Mutating a nanobody at its interface with a DsbA family protein

The starting design is a 112-residue nanobody that lies against several helices and a loop of a DsbA family protein from Betaproteobacteria, using both its framework and its complementarity-determining regions (CDRs). All structures here are modeled, so every effect on binding is a prediction rather than a measurement.

Target sequence: MPSLIYIADPMCSWCYGFGPELAALLEGLPGMPIEIVVGGLRPYATKPMDASLKASLLEHWHKVADQTGLPFSYDGLSREGFIYNTEPACRAVVAARMLAPKASLFAFHEIQRAFYSEAQDVTQGKVLASIVVKALSESGYPTD

Starting nanobody sequence: EVQLVESGGGLVQAGGSLRLSCVASGILLSNYAQAWYRQPPGNERDWVATIYKDTLRYADSVKGRFTVSRDNAKNTLYLQMNSLEPEDTATYYCWDNYYFIWGQGTLVTVSS

The predicted pose of the binder on its target:
């Protein structure tokens, strides 16, 4: 059976911006299985963001916001000492998939919303655990 | 089941006005972000307007002419389009950013 493989990172702003287009694609392919494969964008995984990286990320976030209209809270990049480590969020998506395969895409989108729209620190295990629980609950809702 | 259904499209002369509606079921719109997009003939879907909490945002091409709003009692998202131009001709889509779903679209044709 053919399936769609979507290689993405939940802490990549362009992946967040692609959400509406991904949804349109999947709507045009009803019944097509989708598998999300999380790939590491891990800039500065061991060190806090410097001013140059923060400025670059803010520019990208503004571009995505202007192109897509998706909500952003720029407070998420103001957190002092923030280390932009994408690995914990990627593991959370994998964990959601292992527990309930239908939950992985929802968990991916929820991490994006938590990070970009709600300025939550999605590098923290407690935040990610809450998101995975929510994704499991929501994945049973539309089709069970 | 979460569902969005647009209506209110039609043929209108340049300078005219239309109000589009997007009725939701299975979700309370007030809890989430929604947007209007449009797809001109032969082109990609372009963002038009977004409502999220107390924030309203508009694409530069529609600022001052279009207004997005929400009626929580009717669970309905609106797009008021004034001073329409032929370049506004498109299929208009409602988008929900929580369930990542589109409505079916409603066609707006603006004649010169």
């Amino acid at each position: 059976m053919p399936s769609l493989i979507y290689i993405a990172d939940p802490m990549c702003s362009w992946c967040y911006g692609f959400g509406p287009e991904l949804a349109a694609l999947l709507e045009g392919l009803p019944g097509m299985p989708i598998e999300i494969v999380v790939g590491g964008l891990r800039p500065y995984a061991t060190k806090p963001m410097d001013a140059s990286l923060k400025a670059s990320l803010l520019e990208h976030w503004h571009k995505v916001a202007d192109q897509t209209g998706l909500p952003f809270s720029y407070d998420g990049l103001s957190r002092e000492g923030f280390i932009y480590n994408t690995e914990p969020a990627c593991r959370a998506v994998v964990a959601a998939r292992m527990l309930a395969p239908k939950a992985s895409l929802f968990a991916f989108h929820e991490i994006q919303r938590a990070f970009y729209s709600e300025a939550q620190d999605v590098t923290q295990g407690k935040v990610l655990a809450s998101i995975v629980v929510k994704a499991l609950s929501e994945s049973g809702y539309p089709t069970d | 089941e979460v569902q969005l259904v647009e209506s209110g499209g039609g043929l209108v002369q340049a300078g005219g006005s239309l109000r589009l509606s997007c009725v939701a079921s299975g979700i309370l719109l007030s809890n989430y972000a929604q947007a209007w997009y449009r797809q001109p003939p032969g082109n990609e879907r372009d963002w038009v307007a977004t409502i999220y909490k107390d924030t309203l945002r508009y694409a530069d091409s529609v600022k001052g002419r279009f207004t997005v709003s929400r009626d929580n009692a009717k669970n309905t998202l609106y797009l008021q389009m004034n001073s329409l131009e032929p370049e506004d001709t498109a299929t208009y889509y409602c988008w929900d950013n929580y369930y990542f779903i589109w409505g079916q679209g409603t066609l707006v044709t603006v004649s010169s």

Residues are numbered sequentially along each chain, not by an antibody scheme. The nanobody's Trp95 and Trp102 cover a target helix at Gly19, Pro20, Ala23, Ala24 and Glu27. Its Ala33, Tyr37, Trp47, Thr50 and Tyr52 gather around the target stretch from Thr68 to Pro71. In CDR2, Arg57 pairs with target Asp66 and Lys53 with target Glu118, while in CDR3, Tyr98 rests on target Arg113 and Phe100 on target Gly19 and His109. Each mutant is made from, and compared with, the best nanobody so far, called the reference.

With p.Asn97Asp and p.Tyr98Arg, the nanobody likely ranks alongside the reference as a binder. Position 97 only grazes the target with either side chain. Arg98 gains salt bridges to target Glu110 and Glu138, but replaces the tyrosine's packing on target Arg113 with a nearby like charge. Attraction and repulsion may roughly cancel, and neither mutation is kept.

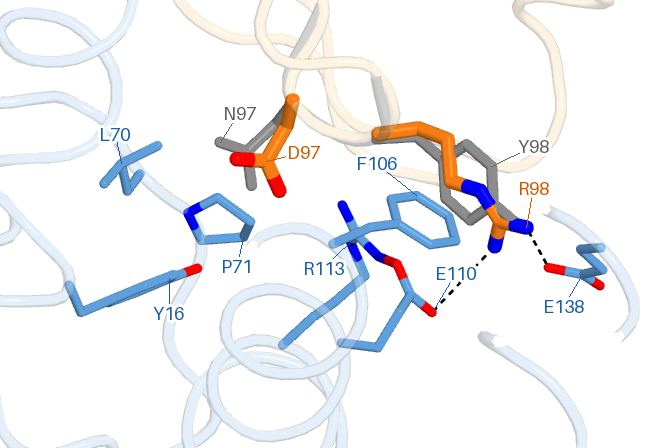
The sites of p.Asn97Asp and p.Tyr98Arg, with old side chains in gray, new ones in orange, and target residues including Glu110, Arg113 and Glu138 in blue. Dashes in these pictures mark polar contacts in a single prediction; only those that persist from model to model count as bonds in the text.

If the mutant combining p.Tyr52Phe, p.Arg57Ile and p.Phe100Leu is tested, it should come out far behind the reference. Modeling finds no reliable placement for it. Phe52 lacks the hydroxyl for a hydrogen bond to target Glu118, Ile57 cannot form a salt bridge with target Asp66, and Leu100 offers less surface to target Gly19 and His109. This mutant alone cannot show which loss matters.

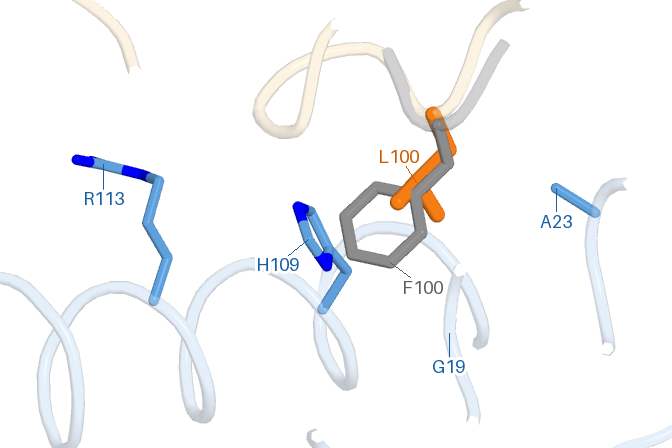
The site of p.Phe100Leu, with target Gly19, Ala23, His109 and Arg113.

For p.Thr50Ile with p.Tyr99Ile, predicted binding to the target is much lower, and no dependable complex emerges. Tyr99 has no stable contact to lose, whereas Thr50 lies against target Gly69 and hydrogen-bonds to its backbone. A larger side chain without a hydroxyl plausibly fits badly there, although the mutations are not separated.

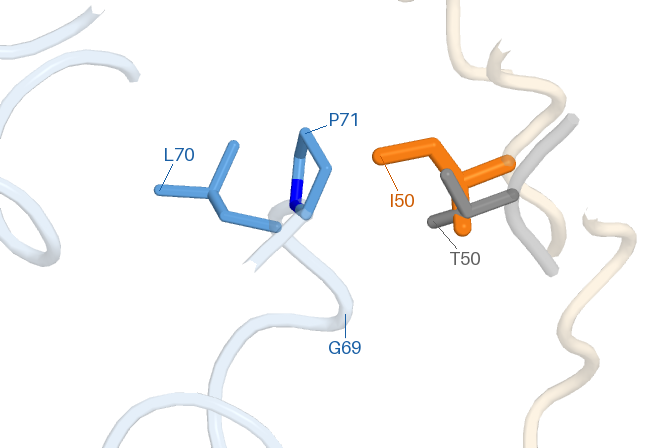
The site of p.Thr50Ile, with target Gly69, Leu70 and Pro71.

With p.Tyr52His, the nanobody likely binds about as well as the reference. Histidine preserves the ring packing on target Pro71 and hydrogen-bonds to target Ser117 in place of Glu118. Elsewhere, binder Asn97 gains contacts with target Tyr16 and Pro71, while binder Tyr37 loses its packing on target Pro20. The exchange appears even, and tyrosine stays.

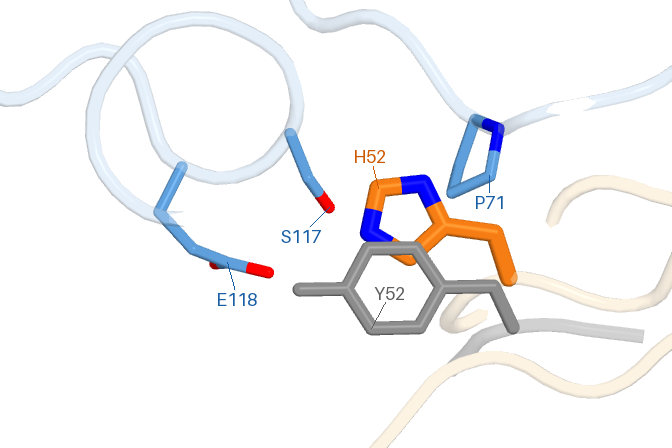
The site of p.Tyr52His, with target Pro71, Ser117 and Glu118.

If p.Ala33Ser and p.Arg57Phe are tested together, the mutant should fall behind the reference. Ser33 sits on target Pro71 as alanine does. Phe57, however, gives up arginine's salt bridge to target Asp66, along with its packing and backbone hydrogen bond at target Ala65. That loss is the likelier cause, and a new hydrogen bond from binder Asn97 to target Tyr16 apparently fails to offset it.

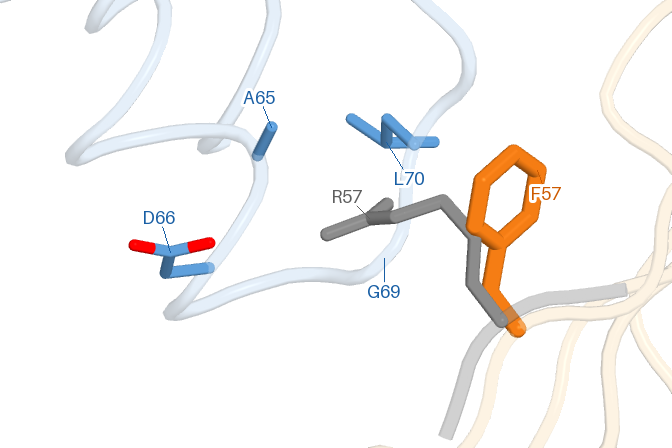
The site of p.Arg57Phe, with target Ala65, Asp66, Gly69 and Leu70.

For p.Tyr98Val with p.Tyr99Ser, binding is expected to be lower. Val98 still lies against target Arg113, and position 99 has no lasting contact before or after. Both side chains shrink, but the contacts do not explain the decline.

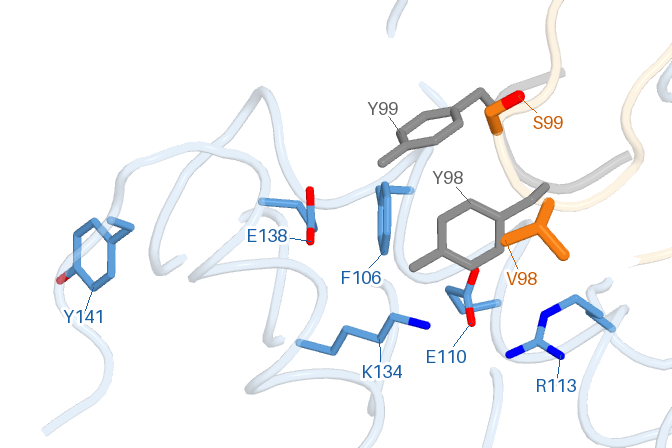
The sites of p.Tyr98Val and p.Tyr99Ser, with target Phe106, Glu110, Arg113 and Glu138.

With p.Tyr52Ile and p.Arg57Gly, the nanobody likely ranks far below the reference, and its position on the target becomes uncertain. Isoleucine offers neither a flat ring for target Pro71 nor a hydroxyl for target Glu118, and glycine has no side chain to reach target Ala65 and Asp66. Weakening both parts of CDR2 at once may be more than the interface can absorb.

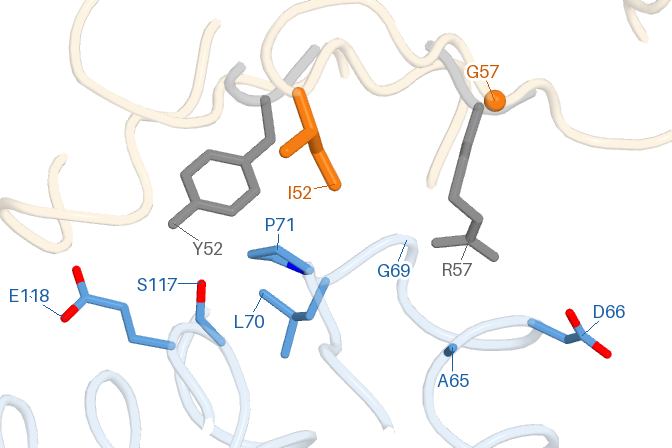
The sites of p.Tyr52Ile and p.Arg57Gly, with target Ala65, Asp66, Pro71 and Glu118.

If p.Phe100Leu is tested alone, it should come out level with the reference. Leucine loses the contact with target Gly19 but still packs against target His109, so an aliphatic side chain seems sufficient here. The mutation is not adopted at this step, and by itself it cannot account for the earlier large drop that included it.

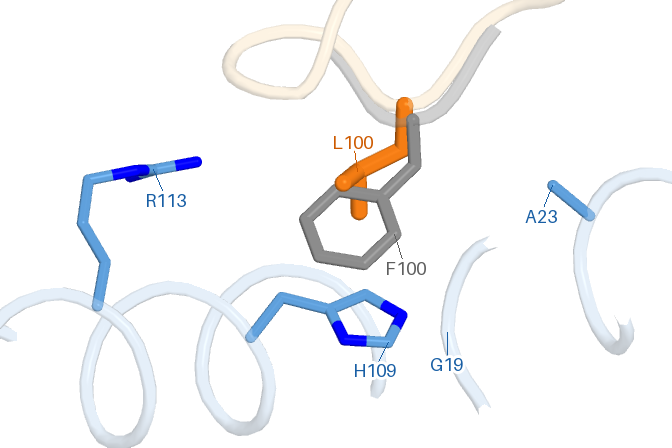
The site of p.Phe100Leu, with target Gly19, Ala23, His109 and Arg113.

For p.Trp95Phe with p.Tyr98Phe, computed binding is lower. Trp95 spans target Gly19, Pro20 and Ala23, whereas the smaller Phe95 reaches only the proline. Phe98 stays on target Arg113, adds a backbone hydrogen bond with it and also meets target Lys134. Because position 98 gains contacts, reduced coverage of the helix by position 95 is the more plausible cause.

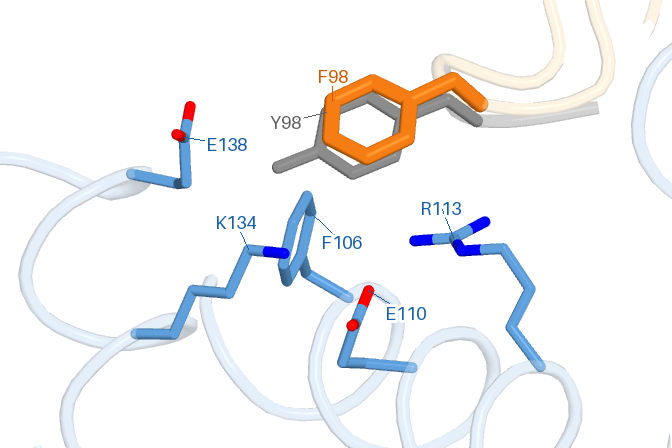
The site of p.Tyr98Phe, with target Glu110, Arg113 and Lys134.

With p.Arg57Met and p.Phe100Thr, the nanobody likely ranks far below the reference as a binder. The model yields no trustworthy arrangement of the chains. Methionine is long but has no charge to pair with target Asp66, and threonine may be too short and polar to cover target His109. Either change, or both, could be responsible.

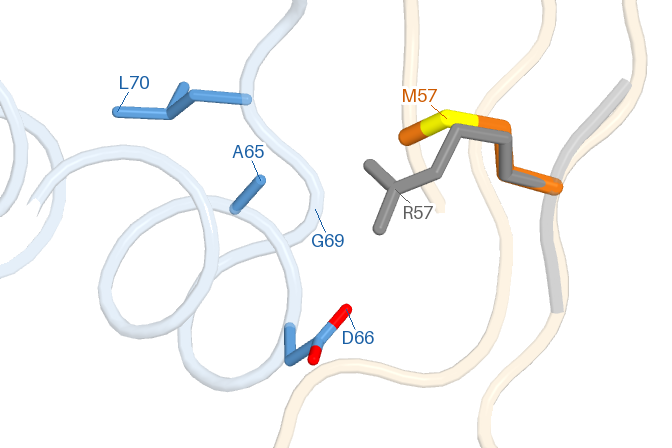
The p.Arg57Met variant laid onto the earlier design's pose, with target Ala65, Asp66, Gly69 and Leu70.

If p.Ala33Gly, p.Tyr52Val and p.Tyr98Val are tested together, the mutant should trail the reference by a wide margin. It too lacks a well-defined binding mode. Binder Ala33 and Tyr52 both press on target Pro71, so shrinking them together may leave that proline poorly covered, while Val98 offers less surface to target Arg113.

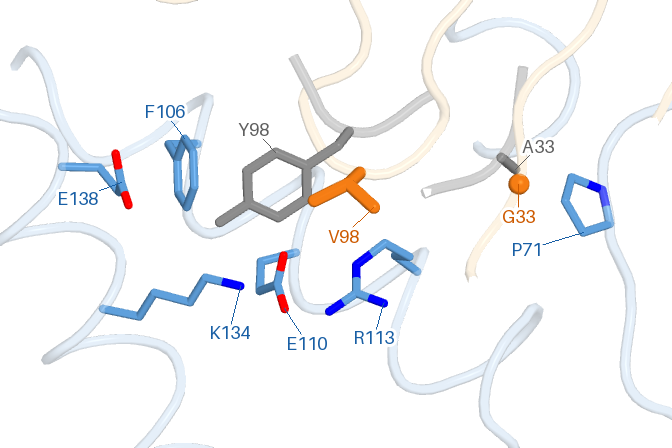
The sites of p.Ala33Gly and p.Tyr98Val, with target Pro71, Glu110 and Arg113.

For p.Trp95Met alone, predicted binding is much lower, and the nanobody can no longer be placed reliably. Here the effect belongs to a single position. Target Gly19, Pro20 and Ala23 are small residues whose surface suits a broad, rigid indole, and a narrow, flexible methionine probably cannot cover it. The reduced reach of Phe95 fits the same reading. The starting design remains the reference.

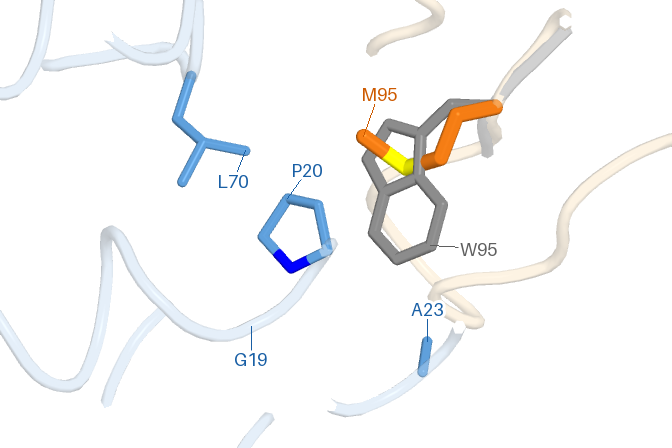
The site of p.Trp95Met, with target Gly19, Pro20, Ala23 and Leu70.

With p.Tyr98Lys and p.Tyr99Trp, the nanobody likely ranks above the reference as a binder. Lys98 gives up packing on target Arg113 to lie along target Glu110, forming salt bridges with it and with target Glu138, although the arginine's like charge stays close. Trp99 packs against target Phe106 and Glu138, where tyrosine makes no stable contact. Similar salt bridges bring no net gain in the Arg98 mutant, which hints that the tryptophan contributes, but neither mutation is isolated. Both enter the new reference.

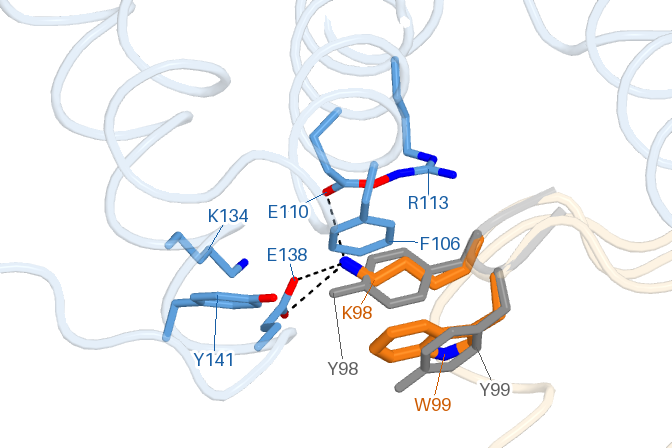
The sites of p.Tyr98Lys and p.Tyr99Trp, with target Phe106, Glu110, Arg113 and Glu138.

If p.Arg57His, p.Asn97Asp and p.Ile101Asp are tested on this background, the mutant should come out behind the reference. His57 loses arginine's hold on target Ala65 and Asp66. Asp97 gains hydrogen bonds to target His109, and position 101 remains without a regular partner. Other contacts shift: binder Asn31 and Tyr32 gain hydrogen bonds around target Arg113, but binder Lys98 releases target Glu110 and binder Trp95 leaves target Gly19. The losses appear to outweigh the gains, and none of these mutations is kept.

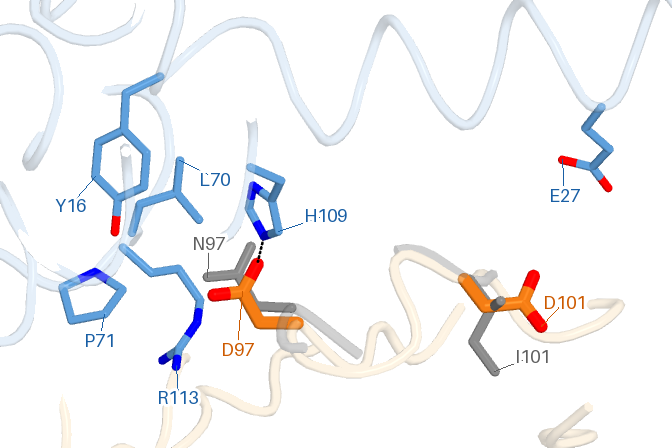
The sites of p.Asn97Asp and p.Ile101Asp, with target Tyr16, Glu27, His109 and Arg113.

For p.Tyr52Phe, p.Lys53Gly and p.Phe100Leu together, predicted binding is higher. Phe52 loses the hydrogen bond to target Glu118 but packs against target Ser117 as well as Pro71. Lys53 only brushes target Glu118 in the current reference, so glycine sacrifices little. Leu100 again keeps target His109 and loses Gly19, while binder Asn97 gains a hydrogen bond to target Tyr16. These contacts single out no cause, and all three mutations are carried forward. The tolerance of Phe52 and Leu100 here points to p.Arg57Ile as the likely problem in their earlier combination, though the background differs.

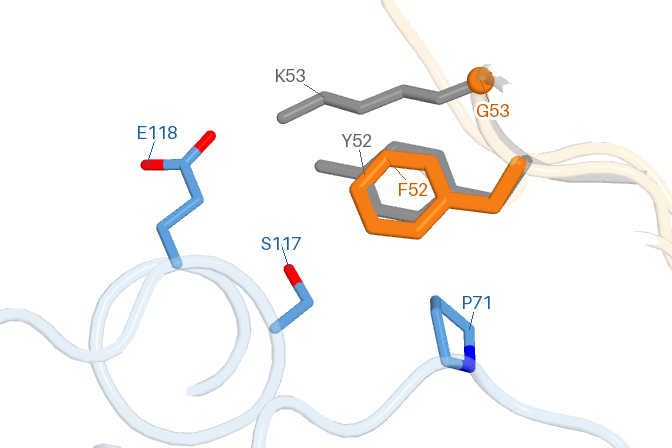
The sites of p.Tyr52Phe and p.Lys53Gly, with target Pro71, Ser117 and Glu118.

With p.Phe52His, the nanobody likely outranks the reference as a binder. Histidine keeps the packing on target Pro71 and Ser117 and adds hydrogen bonds to the serine's side chain and backbone. Binder Arg57 also gains a hydrogen bond to the backbone of target Leu70, and binder Asn97 settles against target Pro71. A ring that can hydrogen-bond seems to suit this site, which would explain why histidine improves on phenylalanine but only matches tyrosine in the starting design. This mutant becomes the reference.

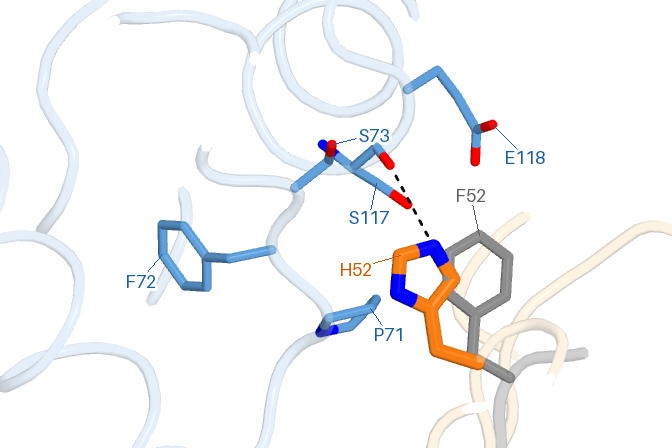
The site of p.Phe52His, with target Pro71, Phe72, Ser117 and Glu118.

If p.Arg57Tyr is tested, it should come out behind the reference. Arg57 packs against target Ala65, pairs with target Asp66 and hydrogen-bonds to the target backbone at Ala65, Gly69 and Leu70. Tyrosine does none of this and merely skims target Phe72, while binder Asn97 loses its packing on target Pro71. This single mutation supports what the combined ones suggest: arginine's reach, charge and hydrogen-bond donors are hard to replace here. Arginine stays.

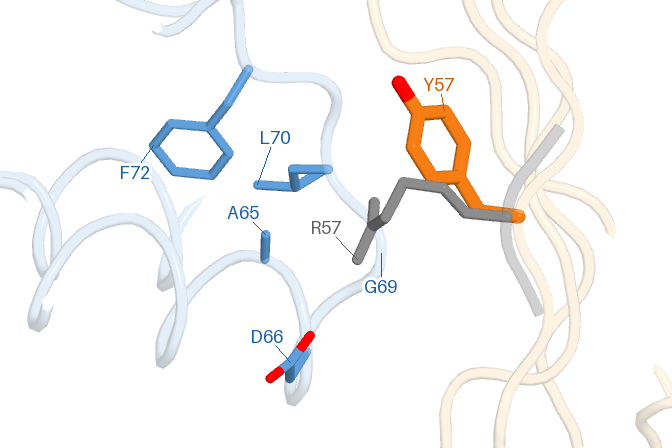
The site of p.Arg57Tyr, with target Ala65, Asp66, Gly69, Leu70 and Phe72.

The best design overall differs from the start by p.Tyr52His, p.Lys53Gly, p.Tyr98Lys, p.Tyr99Trp and p.Phe100Leu. It is predicted to be a far better binder than the starting nanobody, and its interface is modeled with confidence.

Final nanobody sequence: EVQLVESGGGLVQAGGSLRLSCVASGILLSNYAQAWYRQPPGNERDWVATIHGDTLRYADSVKGRFTVSRDNAKNTLYLQMNSLEPEDTATYYCWDNKWLIWGQGTLVTVSS

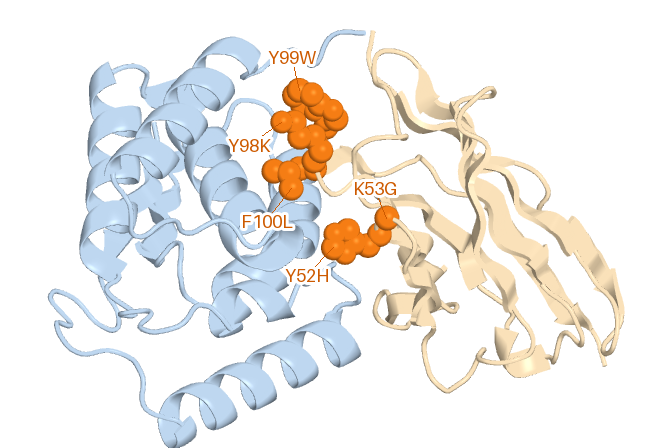
The whole final complex, with the target in pale blue, the nanobody in pale orange and the side chains that differ from the start as orange spheres.

Against this target, the predictions favor a binder with tryptophan at 95 to cover target Gly19, Pro20 and Ala23, and arginine at 57 to engage target Asp66 and the neighboring backbone. At binder position 52 they favor a ring against target Pro71, preferably one that also hydrogen-bonds, as histidine does with target Ser117. In CDR3 they favor Lys98 and Trp99 as a pair, facing target Glu110, Glu138 and Phe106, with leucine or phenylalanine at 100 against target His109. The framework's Tyr37, Trp47 and Trp102 contact the target in both the starting and final designs, but no mutant probes them.

The changes to avoid are a smaller side chain at binder position 95 and replacement of binder Arg57, since every such mutant has lower predicted binding. Isoleucine in place of binder Thr50, and branched aliphatic residues at position 52, also look unfavorable, though that evidence comes only from combined mutations.